Biochemist: The target is a bacterial KTSC domain-containing protein, and the starting design is a 92-residue minibinder.

Target: MNNYGVEMIPVRSSNVQEIGYDEENQELYVRFIKNNSLYRYNGVPIAEFYGLQNASSVGGYLNENIKKGPYAYQQLE

Starting design: PLAHIRIEVNGEVKDITISVSRDVVEIFTLNGFKVTLTFFKKHGVIKIEFEDSRGDELALAFDTRKNSVVSVDWDGKRITIWVVISDSDDDN

Co-folded model of the target and the binder:
């Protein structure tokens, strides 16, 4: 559970420590390894969260589909 | 139609006009930030990304079906964005 009440799931990635999804608000949470930073992505369909969980490269999926997508984002921590 | 975008960072201003009839990417520097402006035609969304010198990032998204004004404080600077949609068709 992060400080925003969202369950975080560990992932196997050199760049991403854990991900979480708030289905009610369509918010994706990503904890990065390098700085232990937490980012929130807004308006993210749940299909993207499922795609991220099943990706062969979590970092690759995040970059190509989420960061490059039409979603606002901000660093929370 | 055209989107008229003004971005102000601590008094430094960049004005951009884009067509909302096609995908667009614009990249520039504004008051120490790398700024990437992307129009996603499929979604009708303008996304404006800011990257500071440390590599920290912020992105704001704007629905082009309405005019928008947003102001945020980020990385010690005030960012203000105006997005005004005009009808490029002329009836005269």
């Amino acid at each position: 559970m992060n400080n925003y009440g969202v369950e975080m799931i560990p992932v196997r990635s050199s760049n991403v420590q854990e991900i979480g999804y708030d289905e009610e608000n369509q918010e994706l949470y990503v904890r990065f390894i390098k700085n232990n930073s937490l980012y929130r992505y807004n308006g993210v369909p749940i299909a993207e969260f499922y795609g991220l969980q099943n990706a062969s490269s979590v970092g690759g999926y995040l970059n190509e589909n989420i960061k490059k997508g039409p979603y606002a984002y901000q660093q929370l921590e | 139609p055209l989107a008229h975008i003004r971005i102000e960072v601590n008094g430094e201003v960049k004005d951009i006009t884009i067509s909302v009839s096609r995908d667009v990417v614009e990249i520039f520097t504004l008051n120490g930030f790398k700024v990437t402006l992307t129009f996603f035609k499929k979604h009708g969304v303008i996304k404006i990304e800011f990257e500071d010198s440390r590599g920290d990032e912020l992105a704001l998204a704007f629905d082009t079906r309405k005019n928008s004004v947003v102001s945020v404080d980020w990385d010690g600077k005030r960012i203000t964005i105006w997005v005004v949609i005009s009808d490029s068709d002329d009836d005269n």

How does the binder sit?

Structural biologist: Every structure and outcome here is predicted, with no binding measurements involved. The binder's sixth strand pairs with the target's strand at Tyr73, while binder Phe40, His43 and Val45 gather around target Pro70, in the preceding loop.

Biochemist: Binder His43, in a loop, rests on target Pro70. Does His43Lys compromise predicted recognition?

Structural biologist: Yes, predicted recognition is compromised. Lysine only grazes Pro70, perhaps because a flexible chain covers proline less well than a flat ring.

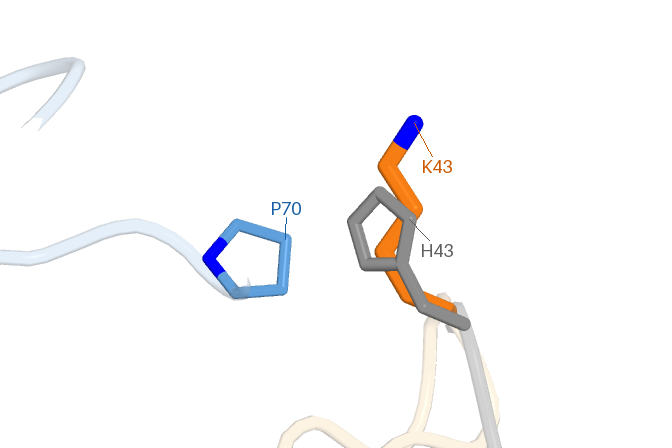
His43Lys beside target Pro70, with the old side chain gray, the new one orange and target residues blue. Throughout, dashed lines are the polar contacts of just the one model drawn; the text follows the consensus of the predictions, so the two can differ.

Biochemist: Binder Val45, on the fifth strand, touches target Pro70, and Leu58, on the sixth, touches Gln74. Is the mutant with Val45Pro and Leu58Asp expected to bind less well than the template, our best design so far?

Structural biologist: Yes, much weaker binding is predicted, with no reliable docking. Proline could disrupt the strand, and aspartate replaces a greasy contact with charge; either might be responsible.

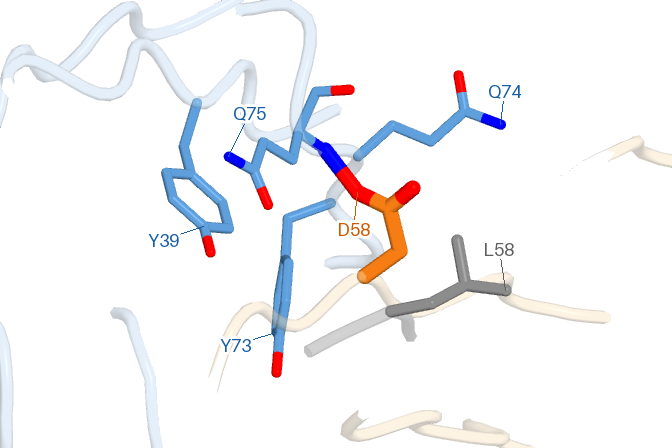
Leu58Asp with target Tyr39, Tyr73, Gln74 and Gln75.

Biochemist: Binder Ala59 lies against target Ala72 and Tyr73, pairing with Tyr73's backbone. Is Ala59Gly predicted to bind weaker or stronger?

Structural biologist: Stronger, the predictions say, so it becomes the template. The backbone bond survives. Binder Phe40 and His43 leave Pro70, but Lys42 gains a salt bridge to the target's helical Glu64, and His43 hydrogen-bonds to that glutamate's side chain and backbone. Removing the methyl apparently lets the binder settle differently.

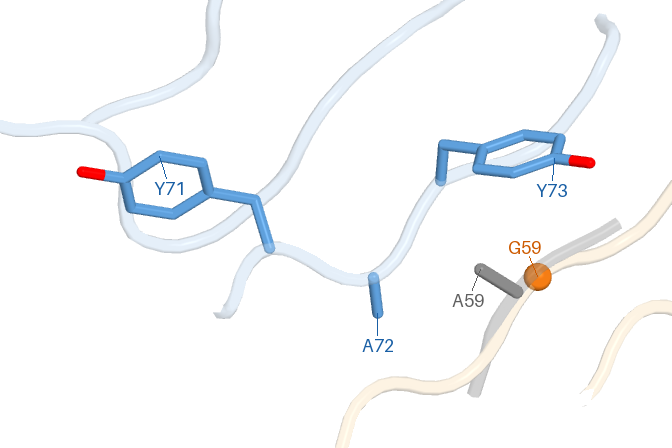
Ala59Gly with target Tyr71, Ala72 and Tyr73.

Biochemist: Binder Phe40, on the fourth strand, leans on target Lys68, and Gly59 pairs with Tyr73. Does Phe40Trp with Gly59Leu compromise modelled recognition?

Structural biologist: Yes, severely: no convincing complex is predicted. Both swaps add bulk, and leucine may crowd the paired strands, though its effect isn't isolated.

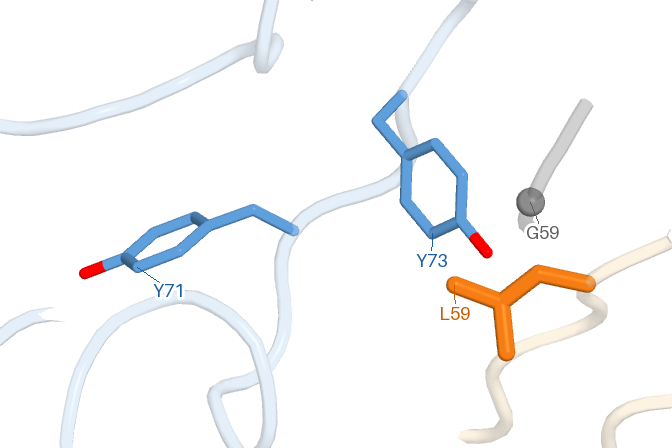
Gly59Leu with target Tyr71 and Tyr73.

Biochemist: Binder Glu49, on the fifth strand, touches and hydrogen-bonds to target Tyr73, while Leu60 brushes Ala72. Should we expect Glu49Lys with Leu60Tyr to bind less well than the template?

Structural biologist: Yes, far weaker binding is expected, and the placement is uncertain. Lysine cannot accept a hydrogen bond as glutamate can, and the added tyrosine may fit poorly.

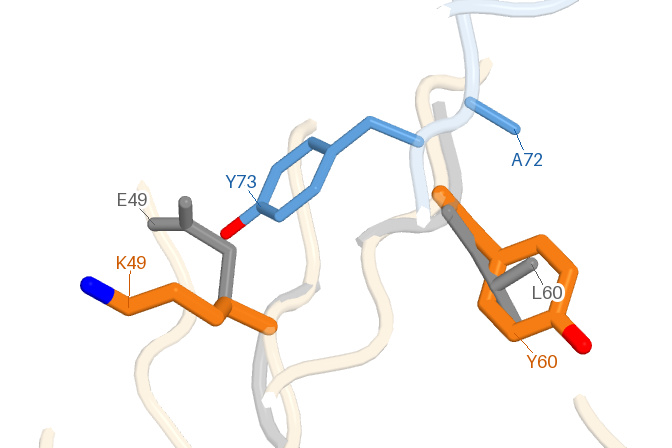
Glu49Lys and Leu60Tyr, laid onto the earlier design's pose, with target Ala72 and Tyr73.

Biochemist: Binder His43 bonds to target Glu64 and rests on Lys68; Leu60 skims Ala72. Is His43Gly with Leu60Glu predicted to bind weaker or stronger?

Structural biologist: Weaker, by prediction. Glycine makes no lasting contact, and Glu60 still only skims Ala72. Binder Lys47 gains a bond to Tyr71's backbone, but Lys42 loses its salt bridge. Releasing Glu64 plausibly contributes.

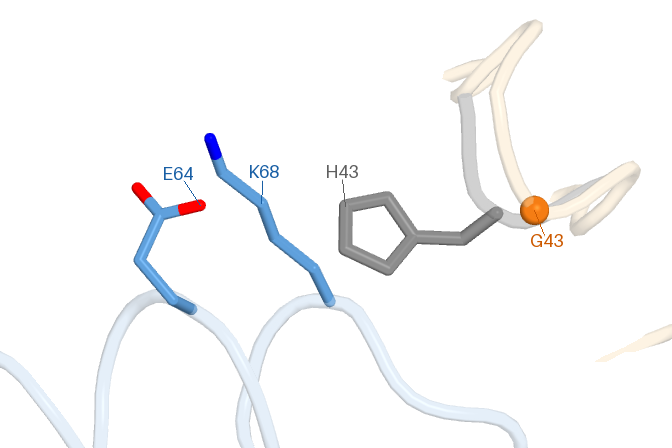
His43Gly with target Glu64 and Lys68.

Biochemist: Binder Glu49 holds target Tyr73, and Leu58 lies against Gln74. Does Glu49Asp with Leu58Met compromise predicted recognition?

Structural biologist: No, predicted recognition improves, and both swaps enter the template. Aspartate keeps the hydrogen bond and packing with Tyr73, and methionine still meets Gln74. These unchanged contacts don't explain the gain or show which swap matters.

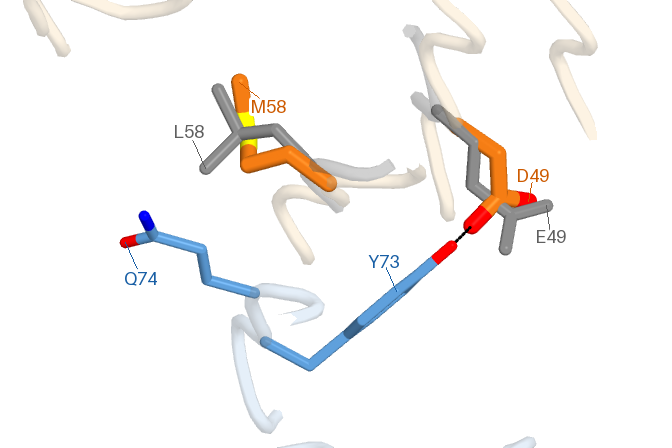
Glu49Asp and Leu58Met with target Tyr73 and Gln74.

Biochemist: Binder His43 engages target Glu64 and Lys68, while Ala61, on the sixth strand, now nestles against Pro70 and Tyr71. Is the mutant with His43Ser and Ala61Gly expected to bind less well than the template?

Structural biologist: Yes, much weaker binding is predicted. Serine bonds to Lys68's backbone instead of Glu64, and glycine hardly reaches the target loop. Both may be too small.

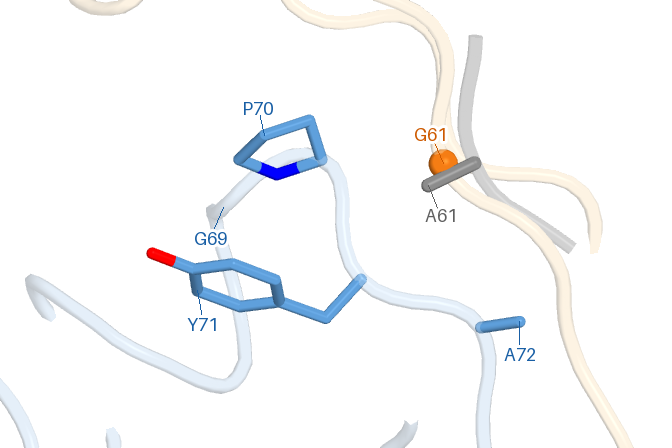
Ala61Gly with target Gly69, Pro70, Tyr71 and Ala72.

Biochemist: Binder Glu57 now hydrogen-bonds to target Tyr39, touches Tyr73 and pairs with Gln75. Binder Trp74, on the seventh strand, grazes target Gln74. Is Glu57Trp with Trp74Arg predicted to bind weaker or stronger?

Structural biologist: Weaker, most likely, on the models. Arg74 bonds to Gln75's backbone, but Trp57 makes only glancing contacts. The binder's loop abandons Glu64, and Phe40 and His43 return to Pro70, suggesting a slide back toward the starting arrangement.

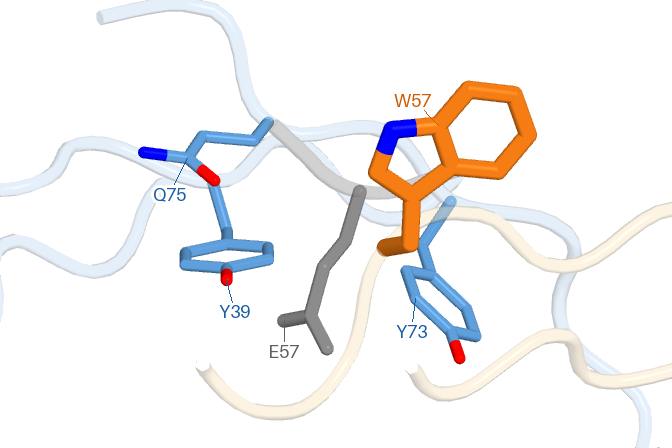
Glu57Trp with target Tyr39, Tyr73 and Gln75.

Biochemist: On the sixth strand, binder Asp56 scarcely meets target Gln75, while Glu57 engages Tyr39, Tyr73 and Gln75. Does Asp56Ile with Glu57Asn compromise computed recognition?

Structural biologist: No, computed recognition improves, and the template takes both. Isoleucine packs against Gln75. Asparagine keeps the Tyr39 and backbone bonds and adds a side-chain bond to Gln75, though it leaves Tyr73 and Met58 leaves Gln74. Isoleucine suits strands, and an amide both donates and accepts hydrogen bonds, so either could help.

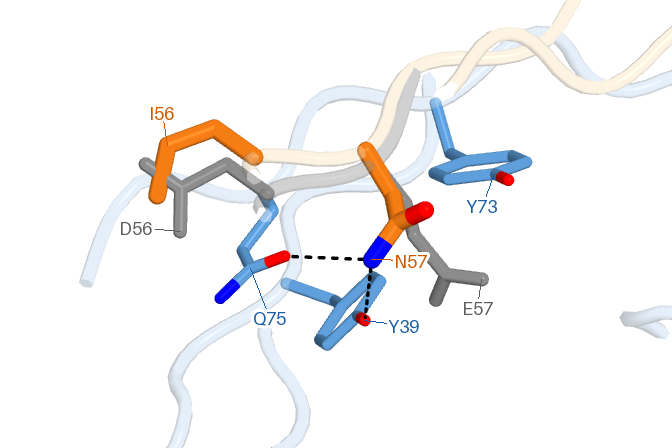
Glu57Asn and Asp56Ile with target Tyr39, Tyr73 and Gln75.

Biochemist: Binder His43 bonds to target Glu64, and Asn57 to Tyr39 and Gln75. Should we expect His43Glu with Asn57Ala to bind less well?

Structural biologist: Yes, far weaker binding is expected, without a dependable docked position. Glutamate could repel Glu64, and alanine cannot make asparagine's side-chain bonds, so both ends of the interface may suffer.

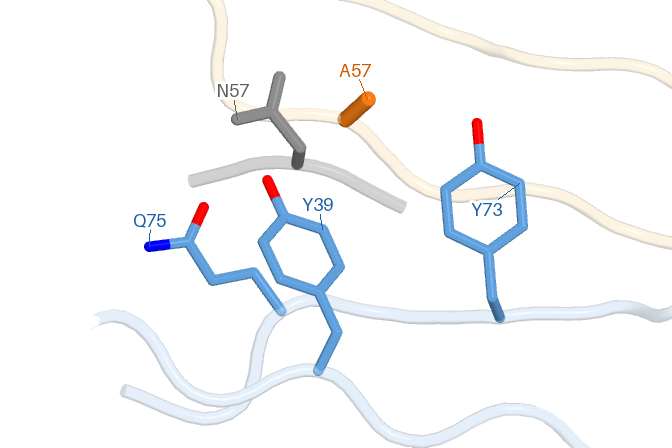
Asn57Ala with target Tyr39, Tyr73 and Gln75.

Biochemist: Binder Lys42, in the loop, forms a salt bridge with target Glu64. Is the Lys42Ile mutant predicted to bind weaker or stronger?

Structural biologist: Much weaker, by prediction. Isoleucine finds no stable partner, and His43 also loses its bond to Glu64's side chain. The charge pair probably helps position its neighbor.

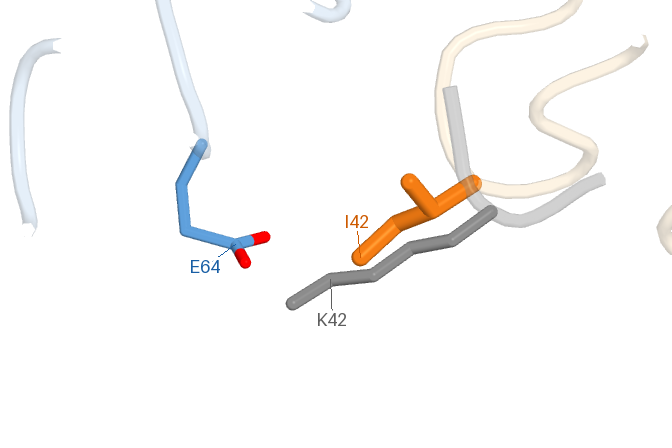
Lys42Ile with target Glu64.

Biochemist: Binder His43 bonds to target Glu64 and covers Lys68. Does His43Asn compromise modelled recognition?

Structural biologist: Yes, modelled recognition falls sharply. Asparagine only brushes those residues, and Lys42's salt bridge disappears. Polarity alone seems insufficient; histidine's reach and ring shape probably matter.

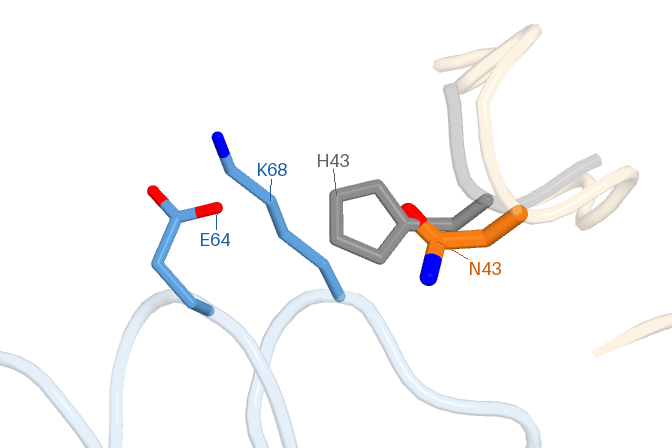
His43Asn with target Glu64 and Lys68.

Biochemist: Binder Ile56 rests on target Gln75, and Gly59 pairs with Tyr73. Is the mutant with Ile56Gln and Gly59Phe expected to bind less well than the template?

Structural biologist: Yes, far weaker binding is predicted, and no trustworthy arrangement emerges. Phenylalanine may keep the strands apart, consistent with glycine's advantage over alanine, but losing isoleucine could also count.

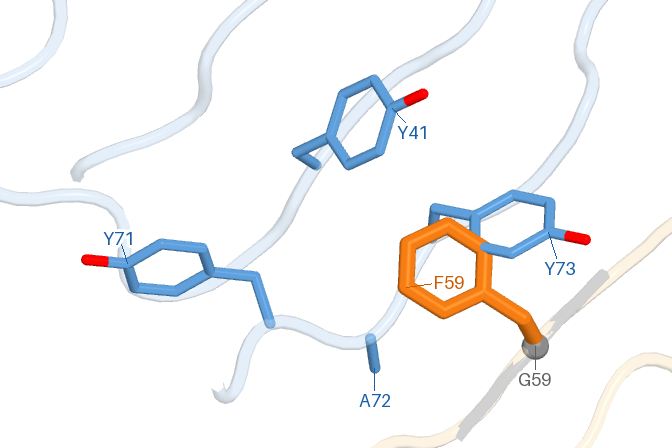
Gly59Phe, laid onto the earlier design's pose, with target Tyr41, Tyr71, Ala72 and Tyr73.

Biochemist: Binder Lys42 pairs with target Glu64, and Ala61 touches Pro70 and Tyr71. Is Lys42Arg with Ala61Ser predicted to bind weaker or stronger?

Structural biologist: Much weaker, the models suggest. Serine keeps Pro70 and bonds to Tyr71's backbone, but arginine holds no consistent contact despite its charge. The lost salt bridge may outweigh the new bond.

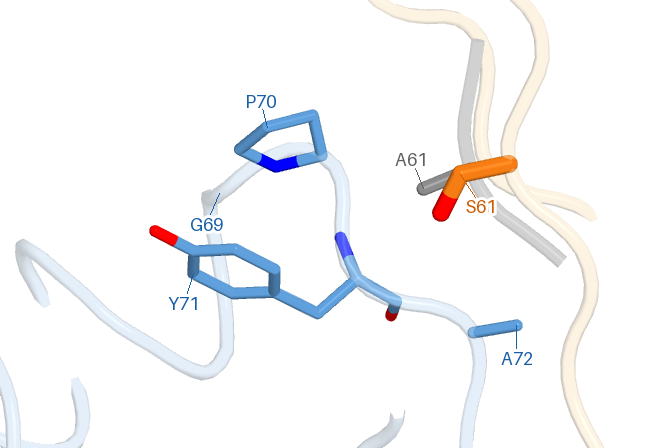
Ala61Ser with target Gly69, Pro70, Tyr71 and Ala72.

Biochemist: Binder Lys47, on the fifth strand, hydrogen-bonds to the backbones of target Lys67 and Tyr71. Does Lys47Leu compromise predicted recognition?

Structural biologist: Yes, predicted recognition is heavily compromised. Leucine just grazes Lys67 and Tyr73. The backbone carbonyls where the target's helix gives way to its loop probably need lysine's long, charged donor.

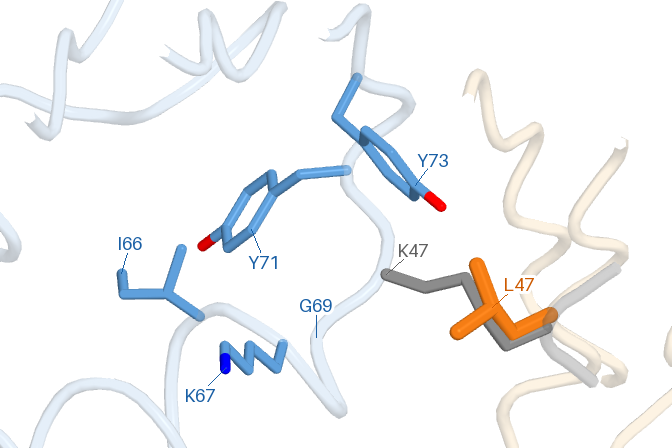
Lys47Leu with target Ile66, Lys67, Gly69, Tyr71 and Tyr73.

Biochemist: Binder His43 engages target Glu64 and Lys68. Should we expect His43Glu alone to bind less well?

Structural biologist: Yes, far weaker binding is expected, with no credible docking. An acid facing Glu64 is probably repelled. This swap suffices for a large predicted loss, leaving the cost of Asn57Ala unknown.

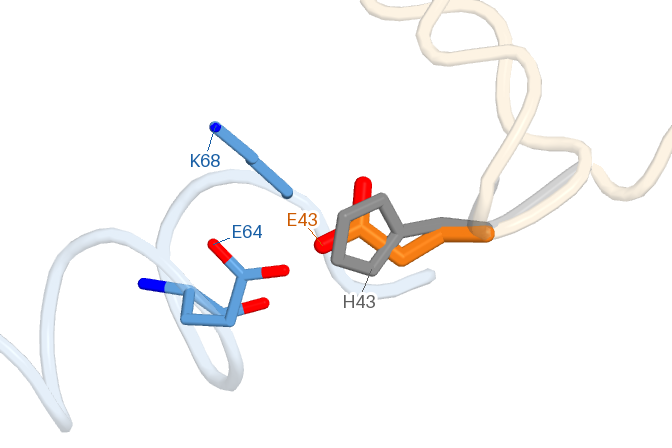
His43Glu, laid onto the earlier design's pose, with target Glu64 and Lys68.

Biochemist: Binder Lys42 bridges to target Glu64, and Val45 sits against Gly69 and Pro70. Is Lys42Arg with Val45Phe predicted to bind weaker or stronger?

Structural biologist: Much weaker, by prediction. This time arginine keeps the salt bridge, and phenylalanine retains valine's partners. Binder Met58 regains Gln74 while Ala61 loses Tyr71. The ring might nudge the loop, but the contacts don't readily explain such a drop.

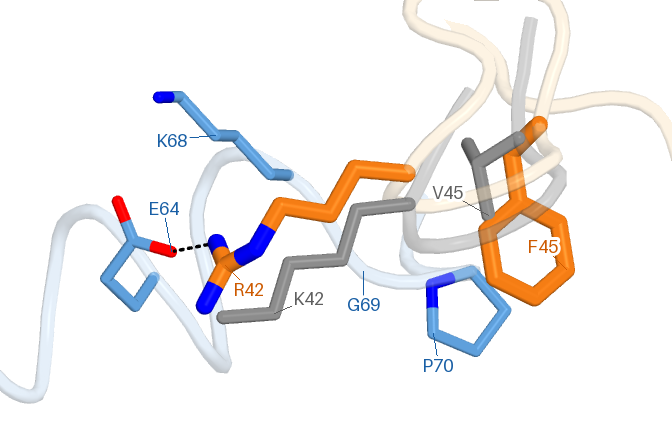
Val45Phe and Lys42Arg with target Glu64, Lys68, Gly69 and Pro70.

Biochemist: Binder Ala61 fits against target Pro70 and Tyr71. Does Ala61Ile compromise computed recognition?

Structural biologist: Yes, computed recognition drops steeply. Isoleucine keeps both contacts and adds Ala72, yet Lys42 and His43 lose their bonds to Glu64. The extra bulk probably levers the binder away from the helix.

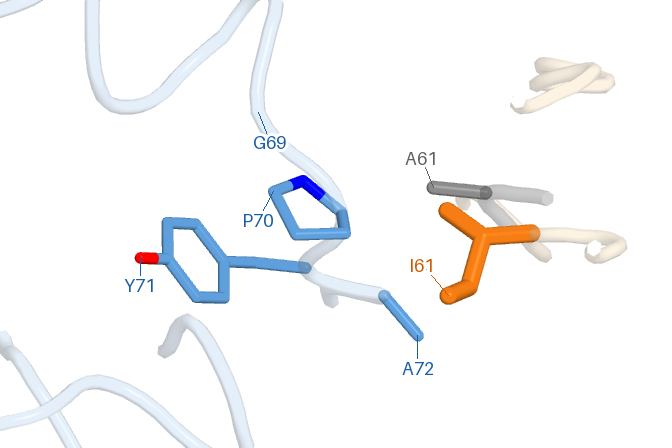
Ala61Ile with target Gly69, Pro70, Tyr71 and Ala72.

Biochemist: Which design comes out best overall?

Structural biologist: The template carrying Glu49Asp, Asp56Ile, Glu57Asn, Leu58Met and Ala59Gly. It is predicted to bind far better than the start, with a confidently modelled interface.

Final design: PLAHIRIEVNGEVKDITISVSRDVVEIFTLNGFKVTLTFFKKHGVIKIDFEDSRGINMGLAFDTRKNSVVSVDWDGKRITIWVVISDSDDDN

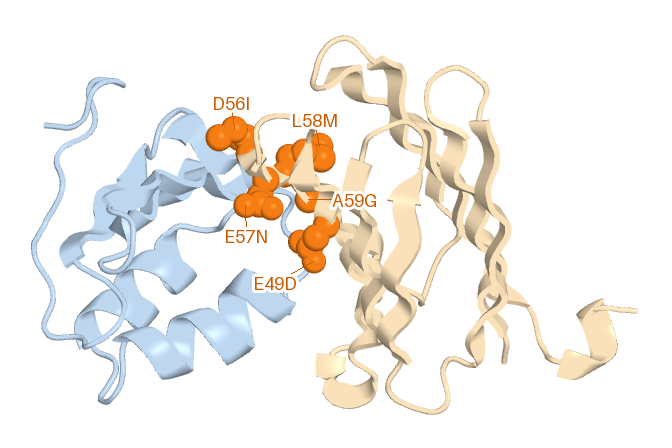
The final complex, with the target pale blue, the binder pale orange and side chains that differ from the start as orange spheres.

Biochemist: So what does this target want from a binder?

Structural biologist: The predictions favor a strand paired with target Tyr73 and Gln75, with small residues facing the target: glycine at binder position 59 and alanine at 61. Along that strand they favor Ile56 against Gln75 and Asn57 bonding to Tyr39 and Gln75, with Asp49 nearby holding Tyr73. Those last three residues, like Met58, arrive in paired swaps, so their individual worth is uncertain.

At the target's helix, the predictions favor binder Lys42 and His43 holding Glu64 together, and Lys47 donating hydrogen bonds to the backbones of Lys67 and Tyr71. Binder Phe40 and Val45 supply nonpolar cover for Lys68 and the Gly69–Pro70 turn.

They argue against bulk at 59 or 61, hydrophobic replacements for either lysine, and replacing His43, particularly with an acid. An extra local contact appears to be a poor trade when it costs the hold on Glu64.